Engineer: The target is FlbD, a flagellar protein from Mobiluncus, or possibly one domain of it. The binder is a nanobody, numbered sequentially along its chain.

Target sequence: MIALKRLGGSEFVLNADLIERVESAPDTIIVMVDATRYIVEQTVTEVIELIREDRARLLARVEELIQEDNQKTTAPVQLSVAYSSPGKEE

Starting nanobody: DVQLVESGGGLVNPGGSLRLSCAASGRTSAILATGWFRQAPGKEREFVVAISDRGTTYDAVSLEGRFTISRDNAKNTVYLQINSLRPEDTAVYYCASSEVLNSERVYEVSEYDYWGQGTLVTVSS

Predicted starting complex, target first:
Amino acid sequence: MIALKRLGGSEFVLNADLIERVESAPDTIIVMVDATRYIVEQTVTEVIELIREDRARLLARVEELIQEDNQKTTAPVQLSVAYSSPGKEE
Amino acid sequence: DVQLVESGGGLVNPGGSLRLSCAASGRTSAILATGWFRQAPGKEREFVVAISDRGTTYDAVSLEGRFTISRDNAKNTVYLQINSLRPEDTAVYYCASSEVLNSERVYEVSEYDYWGQGTLVTVSS
């Protein structure tokens, strides 16, 4: 989900996965897969960066969750590491 | 910001015709849809007709095609031609514009961001 502003300044949130294309003429127009069109204050470049940042934050959160799960699992698993830790030497 | 000013309202006889104008000013590039609504005394605003920035028209089926919308891009003006006027067409007619075009929501008052002051049409015998 990315946050955008209409030209009148009101904010709205858009599912970036449903964007078909982004046009500039001269204002930025977002065309959805269902043909709905929005004019927004952001430039085409800013829309691209919002999408990239949204995806980057998602991936970072996935990595955080993996680390949290590993800490939780590793702490109890150390009681059994002697039986199930293959090949970590070398 | 978009400003809309309606004009052309007045008193007409039943069966007559009238042409309303909606002049847009300000950031007119923000207009993806222009619609006409009407409000009779004691009633809610009712969708009449709309036109997209690319010329697609949308009309209320109940009005039987008596309302025709057109656009003059050079003048940033949208027109409403009203034909075969009836007493029940008596209302204040409002022009509205939206920064969104969604063909399934174009008839909804809440879809429109900017509104004019309205122009009164009175149909009498």

Where is the site?

Analyst: It spans the target's strand residues Arg6, Arg21 and Ala35 through Ile39, plus loop residues including Leu7, Gly8 and Asp27. All structures and outcomes here are computed, and no affinity is measured.

Engineer: Would L101D, N102S and D113T, all in CDR3, tighten or loosen the grip?

Analyst: Tighten it greatly, the predictions say, so this becomes the parent sequence. Asp101 keeps leucine's backbone hydrogen bond to target Arg37 and adds packing and a salt bridge. Ser102 meets target Thr36, as asparagine did. Thr113 gives up a salt bridge to target Arg6, but binder Glu111 gains one. The new charge pairs plausibly help, though no mutation is isolated.

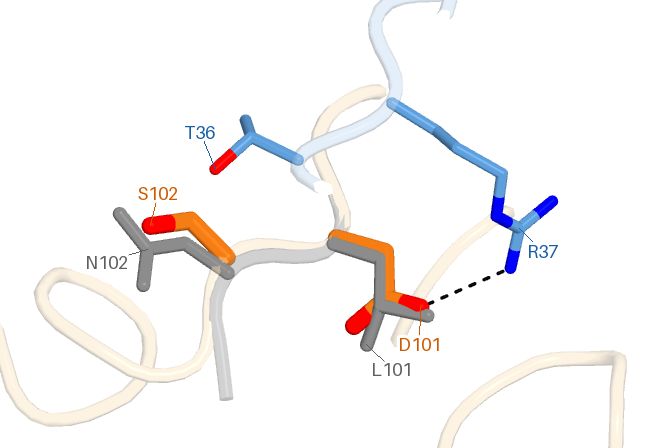
L101D and N102S beside target Thr36 and Arg37, with old side chains gray, new ones orange and target residues blue. Throughout, dashed lines are the polar contacts of just the one model drawn; the text goes by what most predictions agree on, which may be fewer bonds.

Engineer: Do A30S and T34S in CDR1, with D101L, strengthen binding?

Analyst: No, predicted binding gets much weaker. Position 30 still touches target Leu7, and position 34 has no lasting contact either way. Leu101 cannot pair with the charge of target Arg37, a likely cost, and binder Glu99 loses a salt bridge to target Arg6.

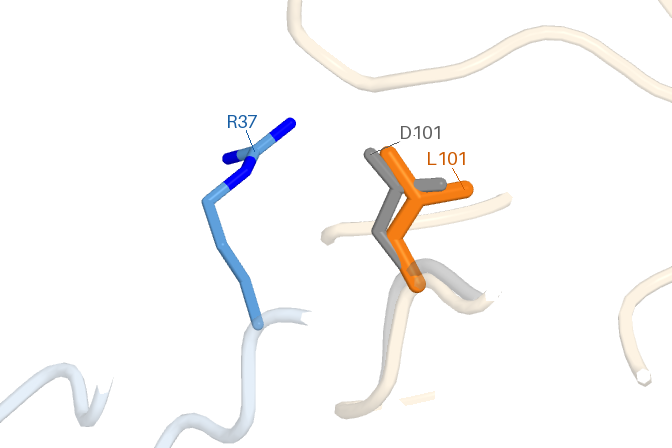
D101L beside target Arg37.

Engineer: Do D101L and R105E in CDR3 improve recognition?

Analyst: No, predicted recognition worsens sharply. They replace the aspartate paired with target Arg37 and the arginine hydrogen-bonded to target Tyr38. No reliable binding arrangement emerges, so the new contacts are unknown.

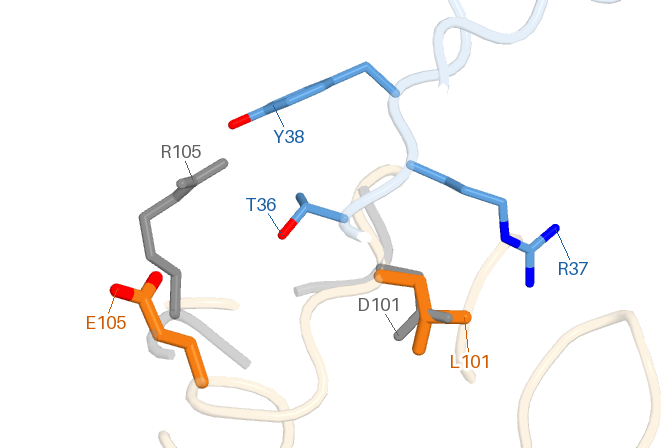
D101L and R105E near target Thr36, Arg37 and Tyr38.

Engineer: Is a variant with L32I in CDR1 and T113G and Y114K in CDR3 going to bind worse?

Analyst: Yes, far worse in the model. Leu32 lies against target Arg37, Tyr38 and Ile39, whereas isoleucine, branching nearer the backbone, reaches only Ile39. Binder positions 113 and 114 lose their faint contacts, and the nanobody shifts. Poorer fit at 32 may contribute.

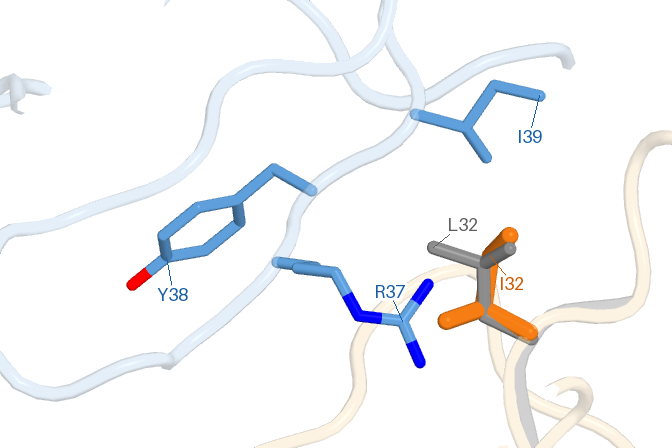
L32I against target Arg37, Tyr38 and Ile39.

Engineer: Will the target be held less tightly after R105L and V109A in CDR3?

Analyst: No, more tightly by prediction, and both carry forward. Leu105 only grazes target Tyr38, where arginine made a hydrogen bond, and position 109 makes no lasting contact before or after. Binder Glu99 gains packing against target Arg6, while Ala30 and Asp101 lose some packing. These contacts don't readily explain the gain.

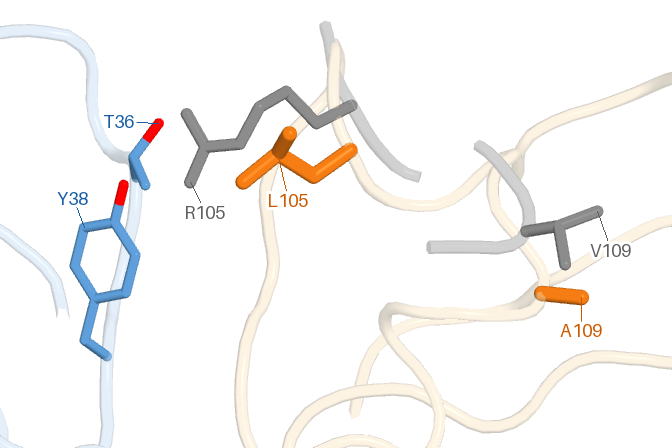
R105L and V109A with target Thr36 and Tyr38.

Engineer: Would D53T in CDR2 outcompete the parent sequence?

Analyst: No, it is expected to lose. Asp53 forms a salt bridge with target Arg37, while neutral threonine offers only a hydrogen bond. Binder Glu99 also loses its hold on target Arg6. This single mutation suggests that negative charge at 53 matters.

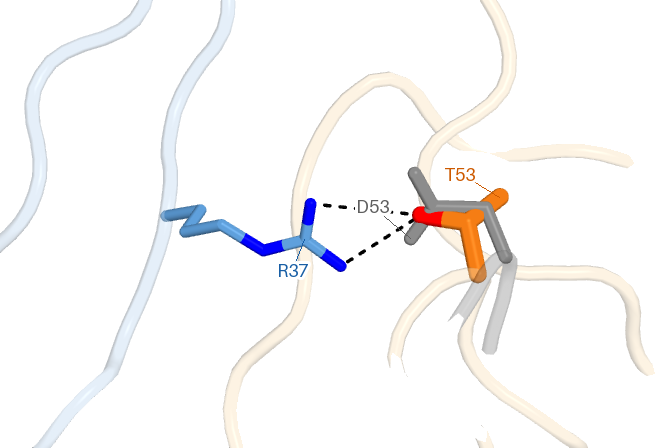
D53T beside target Arg37.

Engineer: Would S52E, next door in CDR2, tighten or loosen the grip?

Analyst: Loosen it greatly, as modelled. Ser52 brushes target Arg37, but glutamate finds no stable partner. Hydrogen bonds gained elsewhere leave the drop unexplained. Perhaps the longer side chain fits poorly; an acid merely near an arginine need not pair with it.

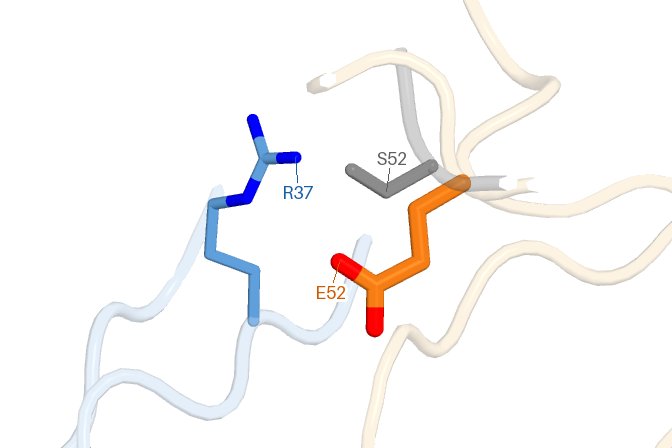
S52E near target Arg37.

Engineer: Do L32Q, S52T and D101R, one in each CDR, strengthen binding?

Analyst: No, computed binding is far weaker, with no trustworthy placement. Polar glutamine replaces the leucine resting on target Arg37 through Ile39, and threonine enlarges position 52. Arg101 would put a positive charge where an acid paired with target Arg37, plausibly repelling it.

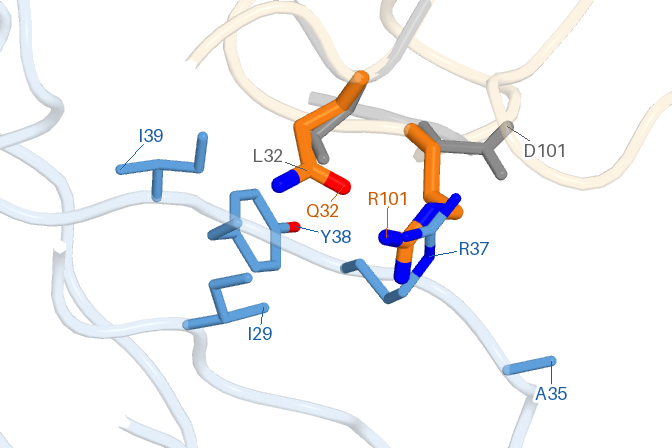
D101R and L32Q laid onto the earlier design's pose, near target Ala35, Arg37, Tyr38 and Ile39.

Engineer: Does L32Q with S52L improve recognition?

Analyst: No, predicted recognition falls steeply, again without a dependable pose. Asp101 is retained, so the loss could come from removing hydrophobic Leu32, adding bulk at 52 near target Arg37, or both.

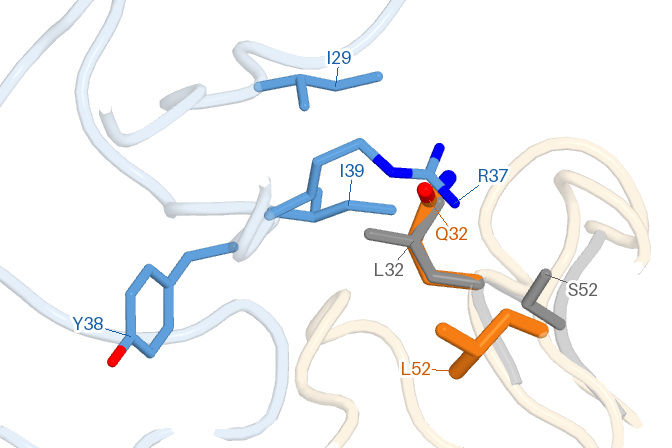
L32Q and S52L laid onto the earlier design's pose, near target Arg37, Tyr38 and Ile39.

Engineer: Is a variant with A30D in CDR1 and E99P and D101V in CDR3 going to bind worse?

Analyst: Yes, it is predicted to be much worse. Asp30 contacts target Leu7 more than alanine did, but approaches the like charge of target Asp27. Pro99 keeps glutamate's packing and backbone bond with target Ile39, losing Arg6 and Leu7. Val101 touches target Arg37 without a salt bridge. Any of these could hurt.

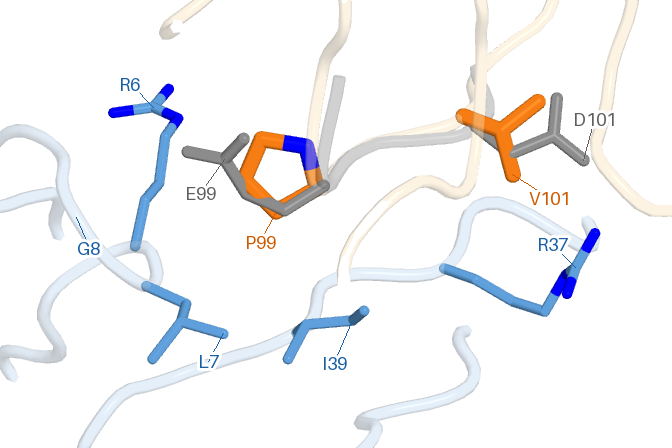
E99P and D101V with target Arg6, Leu7, Gly8, Arg37 and Ile39.

Engineer: Will the target be held less tightly after S52P and D53N in CDR2, plus L105I in CDR3?

Analyst: Yes, far less tightly, the model suggests, and it settles on no clear pose. Asparagine removes a charge that paired with target Arg37, and proline may distort the loop. Isoleucine replaces a leucine that only skimmed target Tyr38.

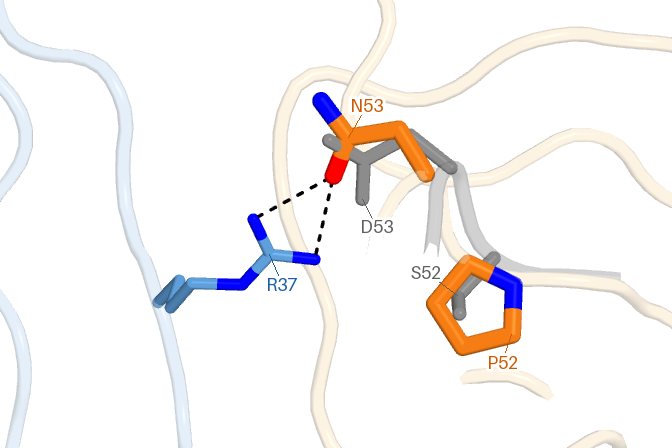
D53N and S52P near target Arg37.

Engineer: Would a variant with A30S, R54T in CDR2, and D101L outcompete the parent sequence?

Analyst: No, it is expected to lose heavily. Ser30 keeps alanine's faint contacts. Thr54 removes a positive charge near target Arg21 and Arg37, but also most of the packing against Arg37. Leu101 forfeits its salt bridge there. Those losses may outweigh any relief from repulsion.

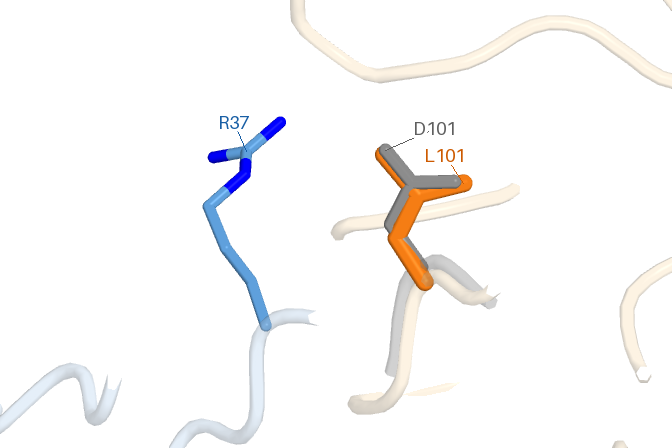
D101L next to target Arg37.

Engineer: Would L32Y, with S98N and E99I in CDR3, tighten or loosen the grip?

Analyst: Loosen it severely in the prediction, leaving no credible pose. Ser98 grazed target Arg6, and Glu99 contacted target Arg6, Leu7 and Ile39. Tyrosine may be too large for the space Leu32 fills, but the three effects cannot be separated.

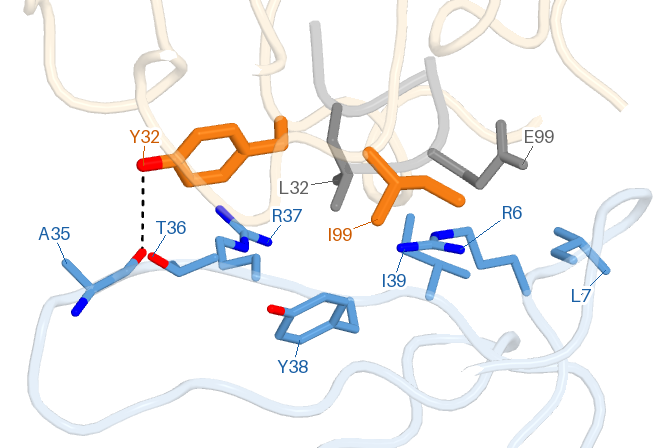
E99I and L32Y with target Arg6, Leu7 and Ala35 through Ile39.

Engineer: Does E99V alone strengthen binding?

Analyst: Yes, it strengthens predicted binding and joins the parent sequence. Valine keeps the packing against target Arg6 and Ile39 and the backbone bond to Ile39, while losing the Leu7 contact and the Arg6 salt bridge. Binder Glu111 still pairs with that arginine, so a compact nonpolar side chain may suit 99 better than another acid. Proline and isoleucine came with other mutations, so they don't test that cleanly.

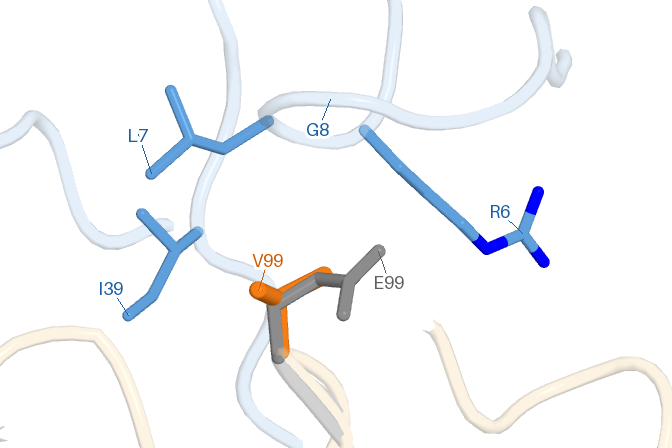
E99V with target Arg6, Leu7, Gly8 and Ile39.

Engineer: Does A30G, with V100I and E111F in CDR3, improve recognition?

Analyst: No, modelled recognition is far poorer, and the placement is unreliable. Ala30 made only light contacts, but Val100 nestled against target Arg6 and Tyr38, and Glu111 supplied the remaining salt bridge to Arg6. Crowding at 100 or the missing acid could be responsible.

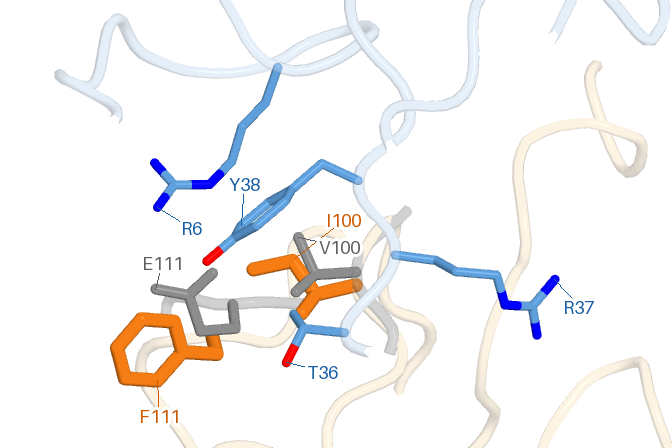
V100I and E111F with target Arg6, Thr36, Arg37 and Tyr38.

Engineer: Is a variant with D101L and T113D going to bind worse?

Analyst: Yes, worse by prediction. Asp113 forms a salt bridge with target Arg6, where threonine only brushed target Leu7 and Gly8. But Leu101 loses the bridge to target Arg37, and binder Leu32 loses contact with target Tyr38. The added charge pair apparently does not compensate.

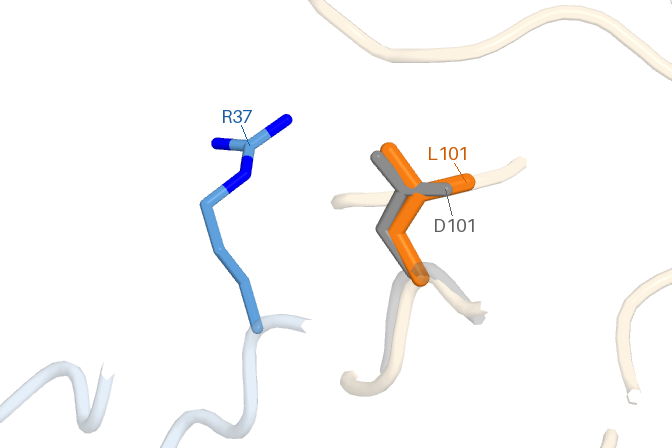
D101L facing target Arg37.

Engineer: Which design comes out best?

Analyst: The one from the E99V round, which also carries L101D, N102S, R105L, V109A and D113T. It is predicted to bind far better than the start, with a confidently modelled interface.

Final nanobody: DVQLVESGGGLVNPGGSLRLSCAASGRTSAILATGWFRQAPGKEREFVVAISDRGTTYDAVSLEGRFTISRDNAKNTVYLQINSLRPEDTAVYYCASSVVDSSELVYEASEYTYWGQGTLVTVSS

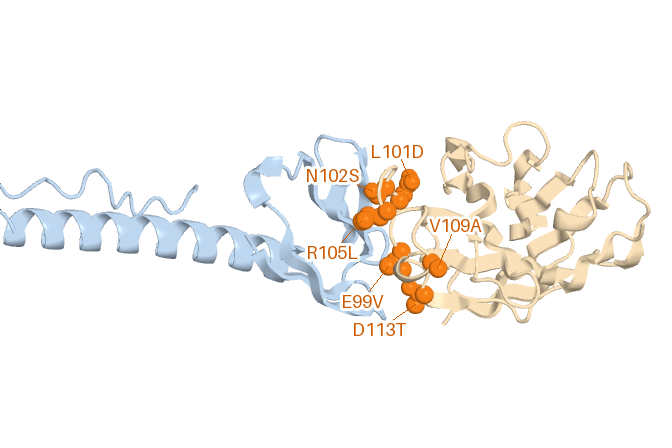
The whole final complex, with the target pale blue, the binder pale orange and side chains that differ from the start as orange spheres.

Engineer: What does this target want from a binder?

Analyst: The predictions favor well-placed acids: binder Asp53 and Asp101 on target Arg37, and Glu111 on target Arg6. Asp53 has single-mutation support; every variant replacing Asp101 does worse, though always alongside other changes. Binder Arg27 pairs with target Asp27 throughout the start and finish, but is never varied.

They also favor modest hydrophobic side chains, with binder Leu32 against target Arg37 through Ile39, Val99 against Arg6 and Ile39, and Val100 against Arg6 and Tyr38. Backbone hydrogen bonds from binder positions 99 and 101 anchor CDR3 to the target strand.

They disfavor neutralizing the acids around target Arg37 and replacing binder Ser52 with glutamate. Less certainly, they disfavor other substitutions at 52, any departure from Leu32, and an acid at 30 near target Asp27.